# Mutating a minibinder against a bacterial DUF507 protein

The target was a bacterial DUF507 domain-containing protein, or possibly one domain of it.

Target sequence: MRLTEDKVRRIAERLHDELAERGLLAYRDQPGQRPSDGRALRVKAIYDAIVADLKIEEEIDAEVERILATYSREIKGTERDILFRKHKEEVARKRGYIL

Starting binder sequence: NPPKKKIEQAKRVFLLAIKMTKRVVEKGGMSKDQVVEETEKEGRRWRKELYRLANIKTPREQEGFKLVLGTAINIFADELLQ

Predicted structure:
Amino acid sequence: MRLTEDKVRRIAERLHDELAERGLLAYRDQPGQRPSDGRALRVKAIYDAIVADLKIEEEIDAEVERILATYSREIKGTERDILFRKHKEEVARKRGYIL
Amino acid sequence: NPPKKKIEQAKRVFLLAIKMTKRVVEKGGMSKDQVVEETEKEGRRWRKELYRLANIKTPREQEGFKLVLGTAINIFADELLQ
């Protein structure tokens, strides 16, 4: 997936702003807090959640790649895609990660 | 419901939306509108499970959830196709 840091930052900002505008984002700012500070904290929270999940998926993909590298014969094409998917489901399940 | 609970529910929606959208984009050859349509079709397949996991019960909560999900899918499709 081609999710750069810049794209994730824009996604977090757009998610916050569009949902807040529509009244779909529930939050309470602290008394005396500047509006721009409250927004920054909420945007960062969304950004951090997305990044953390992507990193977990990257770790799972790397483990699956290591598993595939242990095969005694070359695996390629459609067979590789099927085995990658199967192992990814197993690895994710063991880690409690929802694909 | 407590505000912390609703924040965690929203995060789960965002994470699921990005995964569904990513899967559709990876098929290739689709416009943004096509990606959004196909991703929402996938979301309808999962809707009952999502309501159960996020403790979404009332029609008002369900409608709000669908708006959040749709908004997220649109944003993700736009960014992923650039």

All structures and binding effects described here were computed, and none was measured.

1. The first candidate introduced T71K into the starting binder, which served as the initial template. Thr71, in the binder's third helix, lay against target Glu18 and Leu19 and hydrogen-bonded to target Arg22. The candidate was predicted to bind more weakly and was dropped. Lysine lost the hydrogen bond and the Leu19 contact, and it brought a positive charge close to that of Arg22. Trading a polar partnership for repulsion probably caused the decline.

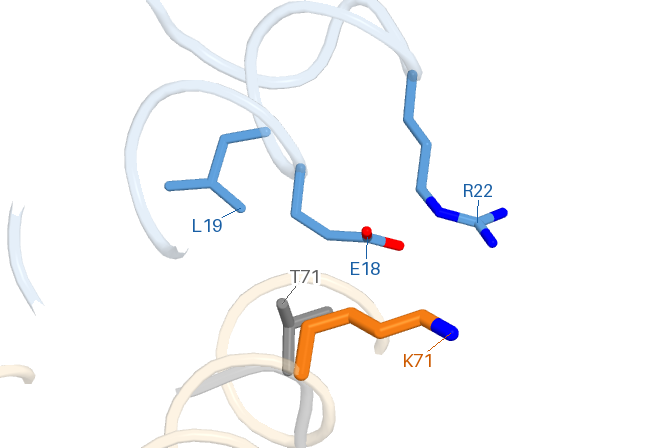
T71K beside target Glu18, Leu19 and Arg22, with the old side chain in gray, the new one in orange and target residues in blue. The close-ups each come from a single predicted structure, whose polar contacts are dashed; the discussion ignores those that don't recur across predictions.

2. I75T lay one turn further along the helix, where isoleucine rested against target Ile11, Arg14, Leu15 and Glu18. Predicted affinity decreased, so the template kept Ile75. Threonine no longer reached Glu18, although the other contacts remained. Smaller and more polar, it was probably a poorer cover for a surface built from hydrophobic residues and the carbon stems of charged ones.

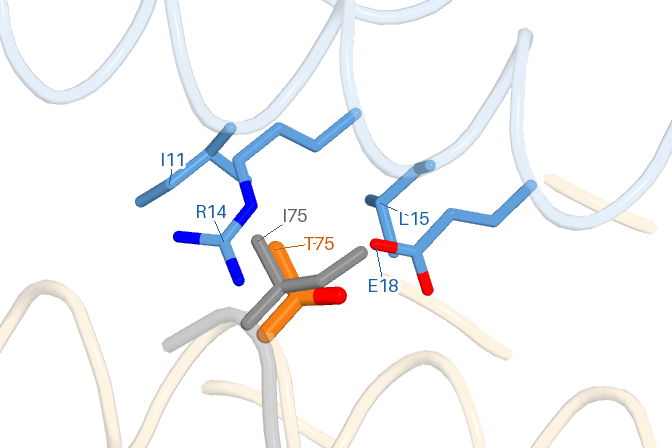
I75T with target Ile11, Arg14, Leu15 and Glu18.

3. K22W replaced a lysine in the binder's first helix that formed a salt bridge with target Glu57. The calculation disfavored this mutation, and it was set aside. Tryptophan settled against target Met1, Leu3 and Leu54, but the salt bridge was gone. The new hydrophobic contacts apparently did not make up for the lost charge pair.

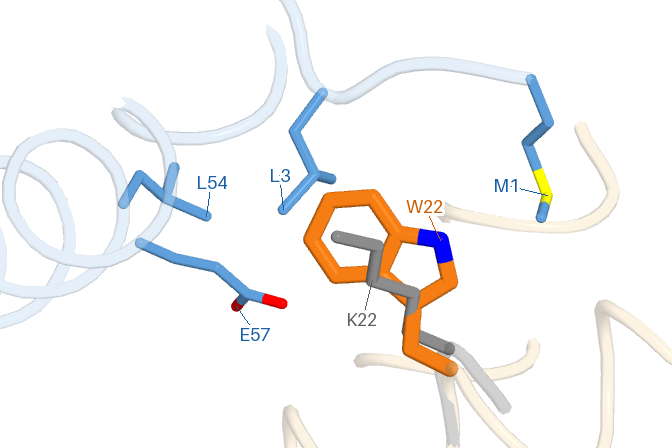
K22W with target Met1, Leu3, Leu54 and Glu57.

4. L15F enlarged a first-helix leucine that leaned on target Asp53. This candidate was expected to be a weaker binder and was not kept. Phenylalanine touched target Ala49 as well as Asp53, and binder Lys19 gained contact with target Leu99. These additions did not explain the result, though a rigid ring may have fitted the space less comfortably than leucine.

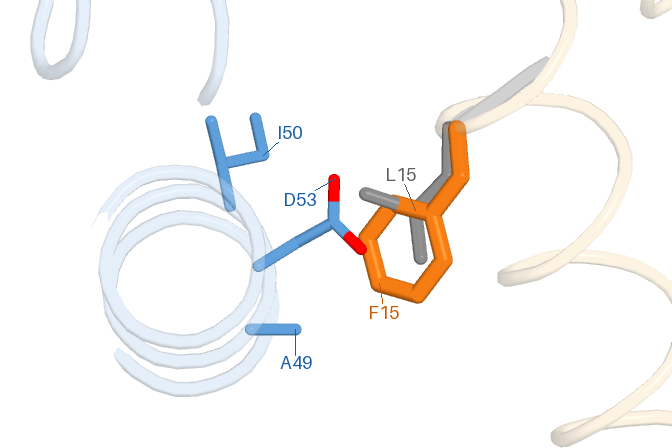
L15F with target Ala49, Ile50 and Asp53.

5. I7F changed an isoleucine near the beginning of the first helix that only grazed target Ala26. The candidate was predicted to bind more tightly and became the template. Phenylalanine reached target Leu25, Arg42, Ala45 and Ile46. Elsewhere, binder Lys6 met target Ala26, and binder Leu53 met target Ile98. The longer side chain probably helped by spanning a gap to the target that isoleucine had left open.

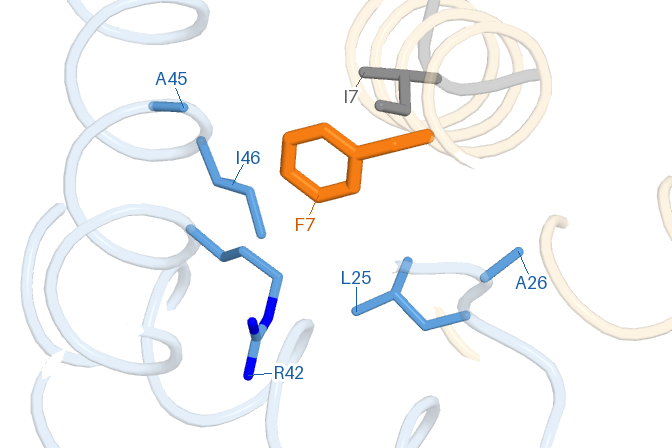
I7F with target Leu25, Ala26, Arg42, Ala45 and Ile46.

6. K22R, made on the template carrying Phe7, altered the binder lysine paired with target Glu57. Predicted affinity was about the same, and Lys22 stayed. Arginine formed the same salt bridge, while binder Ile75 lost contact with target Ile11. Together with the tryptophan result, this suggested that positive charge mattered more here than the exact group carrying it.

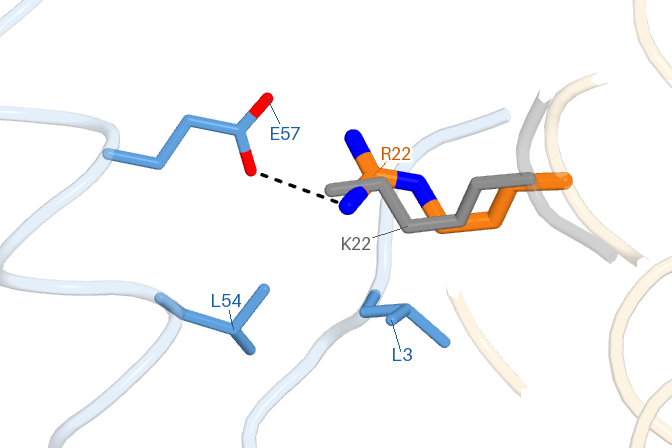
K22R with target Leu3, Leu54 and Glu57.

7. K19W replaced a first-helix lysine that made a salt bridge with target Asp53 and hydrogen bonds to target Tyr97 and the backbone of target Ile98. Predicted affinity decreased, leaving the template as it was. Tryptophan made none of these polar interactions and lay against target Leu99 instead. Its bulky ring may have been hard to accommodate between the target's helix and C-terminal tail.

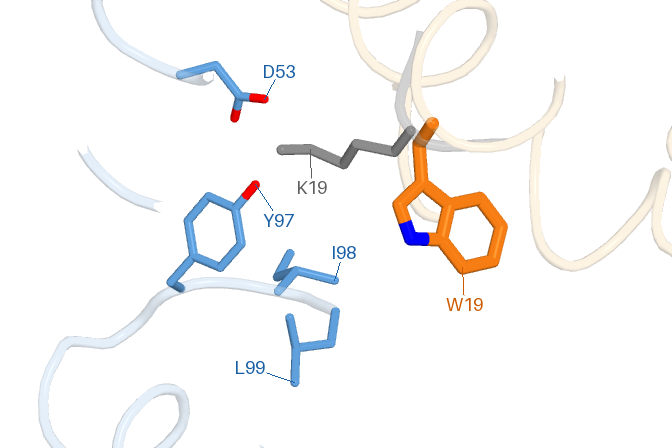
K19W with target Asp53, Tyr97, Ile98 and Leu99.

8. F7R exchanged the binder phenylalanine that contacted target Leu25, Arg42, Ala45 and Ile46. The calculation showed no clear preference, so Phe7 was retained. Arginine hydrogen-bonded to the backbone of target Ala26 and lay against target Tyr27. Among other shifts, binder Lys6 engaged target Gly23 and Leu24, while binder Phe14 lost target Leu19. Two long side chains of very different chemistry thus seemed able to reach the target to similar effect.

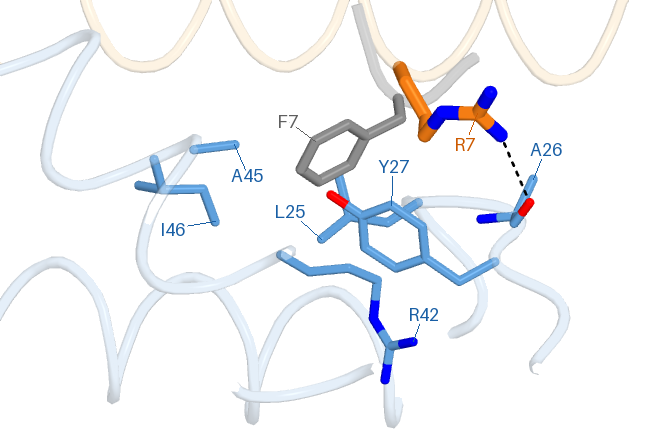
F7R with target Leu25, Ala26, Tyr27, Arg42, Ala45 and Ile46.

9. V25F put a ring in place of a valine that touched target Met1 from the far end of the first helix. The candidate was expected to bind about as well as the template and was not adopted. Phenylalanine also touched only Met1, so its extra surface apparently found nothing more to cover.

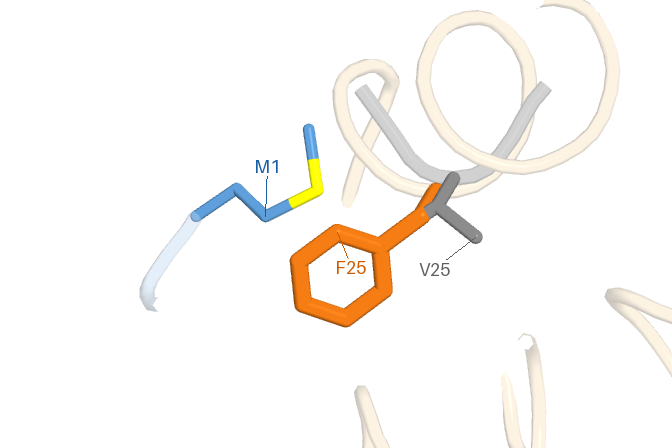
V25F with target Met1.

10. Q82N shortened the binder's C-terminal residue, whose backbone hydrogen-bonded to target Lys7. Predicted affinity hardly moved, and Gln82 remained. Asparagine preserved the bond, as might be expected when an interaction uses main-chain atoms that both residues share.

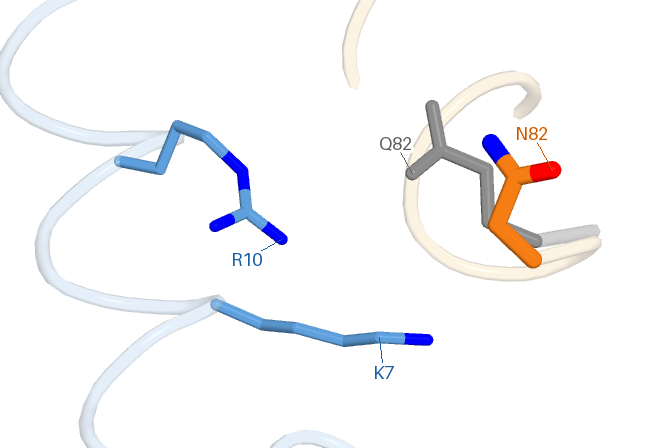
Q82N with target Lys7 and Arg10.

11. P3A changed a proline in the binder's N-terminal loop that rested on target Tyr27 and Arg28. The calculation rated the candidate level with the template, which kept Pro3. Alanine touched target Ala26 and Tyr27, a small shift along the same target loop. The proline ring therefore seemed dispensable in this arrangement.

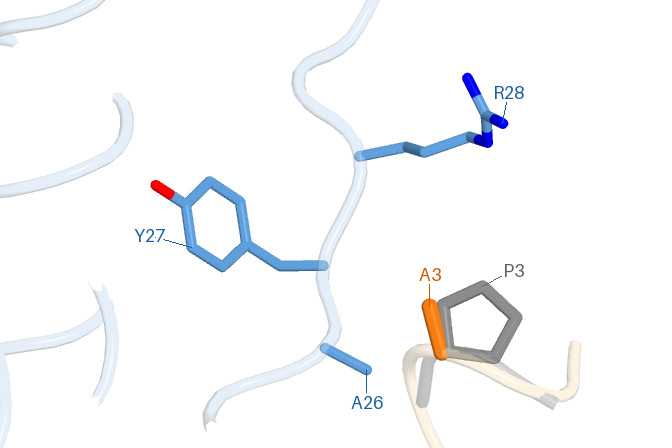
P3A with target Ala26, Tyr27 and Arg28.

12. L67F altered a third-helix leucine in contact with target Leu24. Predicted binding was essentially unchanged, and the mutation was not carried forward. Phenylalanine kept the Leu24 contact. Binder Lys6 and Phe7 gained contacts along that target loop, but binder Thr71 lost its hydrogen bond to target Arg22. The gains and the loss may have offset each other.

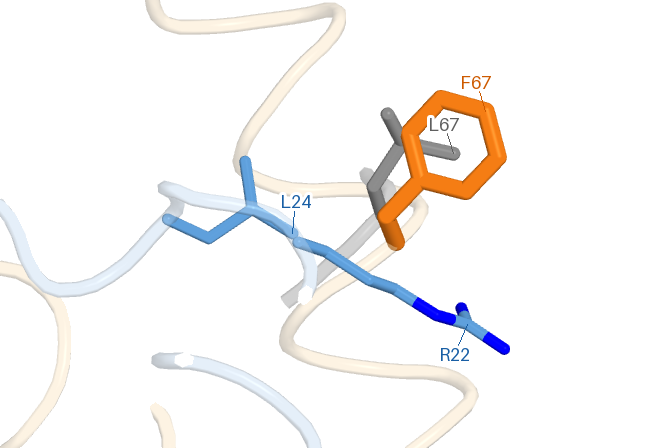
L67F with target Arg22 and Leu24.

13. W46R replaced a tryptophan in the binder's second helix that had no consistent contact with the target. The calculation favored this candidate, and it became the template, now carrying I7F and W46R. Arginine only brushed target Leu99. Binder Lys19 lay against target Tyr97 without its former hydrogen bond, and binder Ile18 eased away from target Leu3. These contacts offered no clear explanation, although an indirect effect through charge or the packing of the binder's helices was possible.

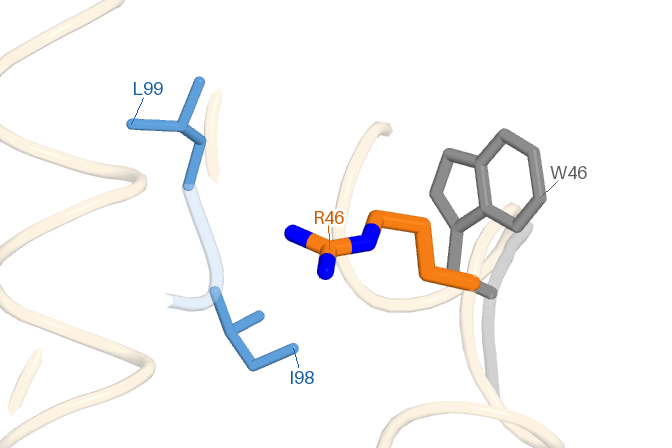
W46R with target Ile98 and Leu99.

14. I18L changed the branching of a first-helix residue that now only skimmed target Leu3, Ile50 and Leu54. The candidate was predicted to bind with similar strength, so Ile18 stayed. Leucine made the same marginal contacts, probably because a side chain of equal size filled the space no better.

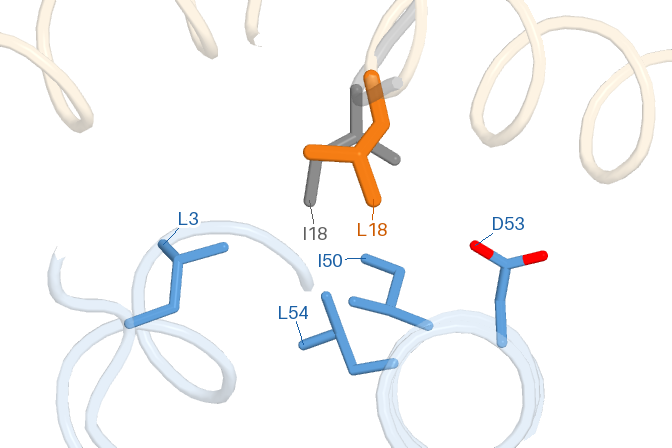
I18L with target Leu3, Ile50, Asp53 and Leu54.

15. K5L replaced a lysine in the binder's N-terminal loop that lacked any lasting contact with the target. Predicted affinity increased, and the mutation joined I7F and W46R in the template. The backbone of Leu5 hydrogen-bonded to the backbones of target Leu24 and Ala26. Binder Pro2 and Lys4 engaged target Gly23, binder Pro3 moved from target Tyr27 to Leu24, and binder Lys6 and Phe7 gave up some packing on this loop. Because the new bonds at position 5 used the main chain, leucine probably acted by encouraging a conformation that laid the two loops side by side.

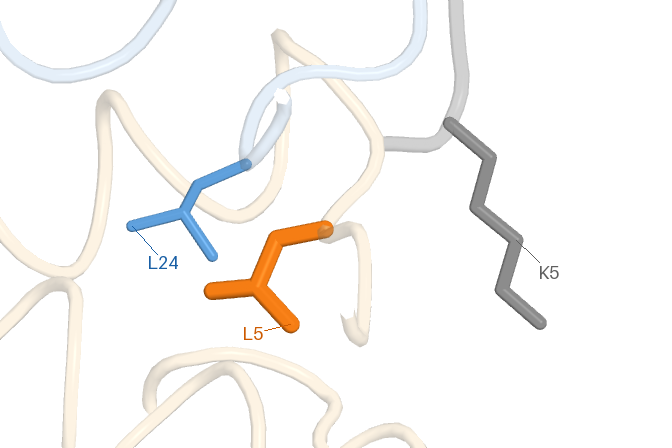
K5L with target Leu24, showing the old binder superimposed on the new pose.

16. V68W greatly enlarged a third-helix valine that sat against target Leu19. The candidate was expected to be a weaker binder and was discarded. Tryptophan left Leu19 for target Leu24, touching it and hydrogen-bonding to its backbone. Meanwhile, binder Pro2 shifted from target Gly23 to Leu24, binder Pro3 lost Leu24, and binder Lys4 lost its hydrogen bond to Gly23. The large ring probably competed with the binder's own N-terminus for the same target loop.

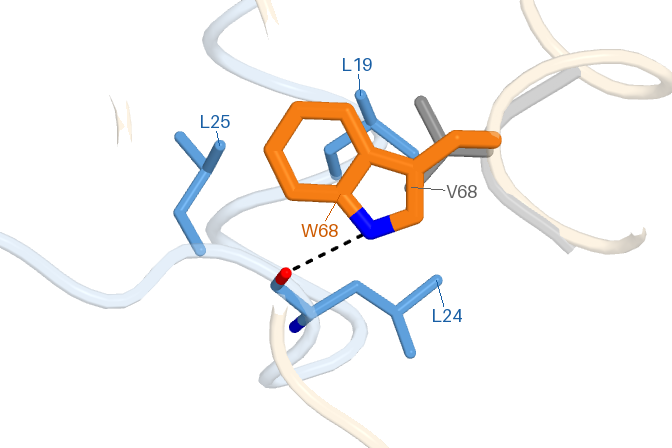
V68W with target Leu19, Leu24 and Leu25.

17. F76I removed a third-helix ring that contacted target Ile11, Leu15 and Ile50. The calculation neither favored nor disfavored the change, and Phe76 was kept. Of those partners, isoleucine reached only Leu15. Among several adjustments, however, binder Ile18 closed in on target Ile50 and binder Lys11 touched target Ala49. Such repacking may have compensated for the smaller hydrophobic side chain.

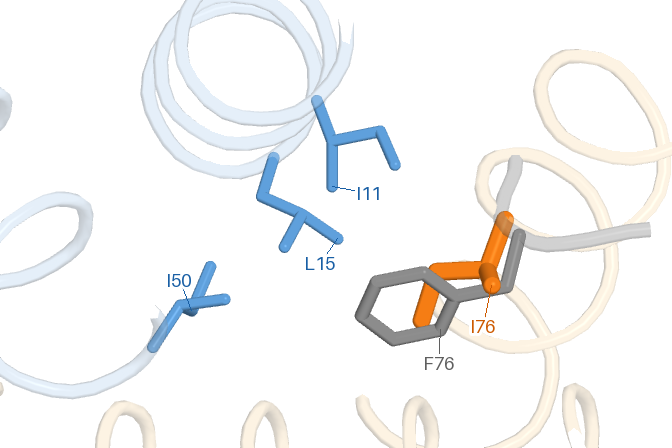
F76I with target Ile11, Leu15 and Ile50.

18. K19M removed the charge from the binder lysine that, in this template, paired with target Asp53 and lay along target Tyr97, Ile98 and Leu99. Predicted affinity stayed about level, and the template kept lysine. Methionine retained only the Leu99 contact, and binder Glu26 came near the like charge of target Glu57. The salt bridge thus appeared dispensable here. Although the templates differed, the comparison suggested that tryptophan had suffered more from its bulk than from its lack of charge.

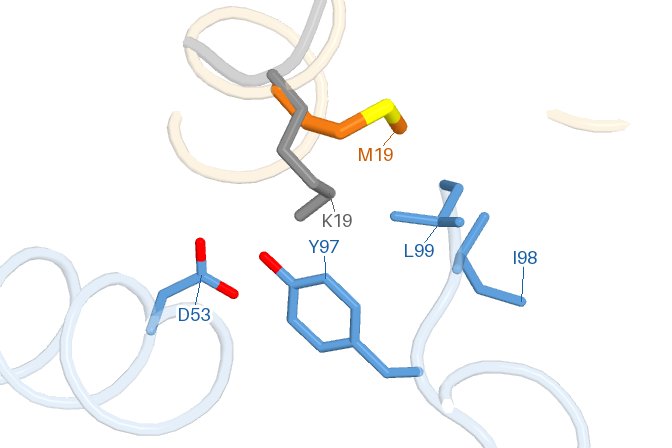
K19M with target Asp53, Tyr97, Ile98 and Leu99.

19. L80A trimmed a leucine near the end of the third helix that touched target Met1 and Leu3. The candidate was expected to be a comparable binder and was not adopted. Alanine kept Met1 but lost Leu3. Contacts along the binder's first helix also shifted, with Lys22 reaching target Met1 and Ile18 reaching target Ile50. The leucine may have contributed little, or its neighbors may have made up the difference.

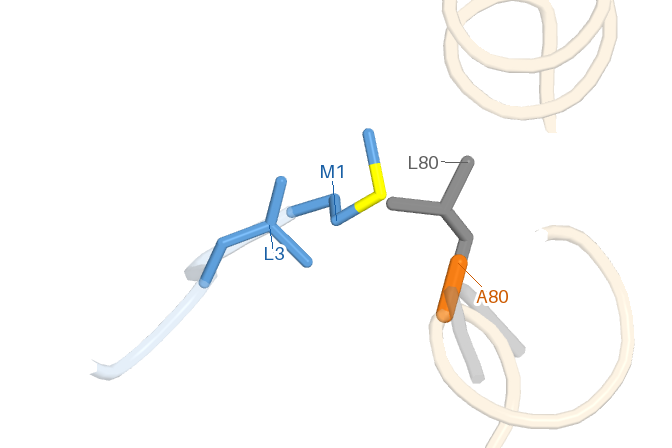
L80A with target Met1 and Leu3.

The best design overall was candidate 15, which combined K5L, I7F and W46R. It was predicted to bind far more tightly than the starting binder, and its interface was modelled with confidence.

Final binder sequence: NPPKLKFEQAKRVFLLAIKMTKRVVEKGGMSKDQVVEETEKEGRRRRKELYRLANIKTPREQEGFKLVLGTAINIFADELLQ

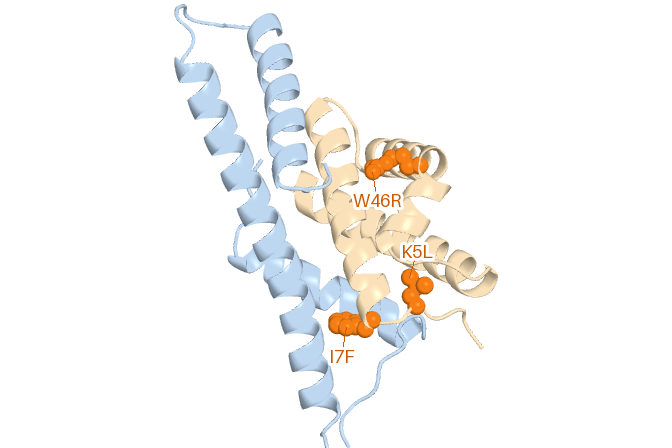
The final complex, with the target in pale blue, the binder in pale orange and the side chains introduced by K5L, I7F and W46R as orange spheres.

The predictions favored a binder that covered the target's hydrophobic face with its first and third helices. Binder Phe14, Leu15, Val68, Ile75 and Phe76 carried much of this packing, although Phe14 was never varied. The calculation also preferred a long side chain at position 7, either phenylalanine or arginine, and leucine at position 5, where the binder's backbone paired with target Leu24 and Ala26. Arginine was favored over tryptophan at position 46 for reasons that remained unclear.

Around this core, the predictions favored a positive residue at binder position 22, facing target Glu57, and threonine over lysine at position 71, beside target Arg22. Position 19 accepted a slender, flexible side chain with or without charge. Binder Asp78 formed a salt bridge with target Arg14, and binder Glu79 with target Arg10 and Arg14, but neither acid was tested. Binder positions 3, 18, 25, 67, 76, 80 and 82 each tolerated the one alternative tried.

The changes to avoid, according to the calculation, were tryptophan at binder positions 19, 22 and 68, phenylalanine at 15, lysine at 71 and the small, polar threonine at 75. Extra bulk often made new contacts, but it raised predicted affinity only at position 7, where the original side chain had scarcely reached the target.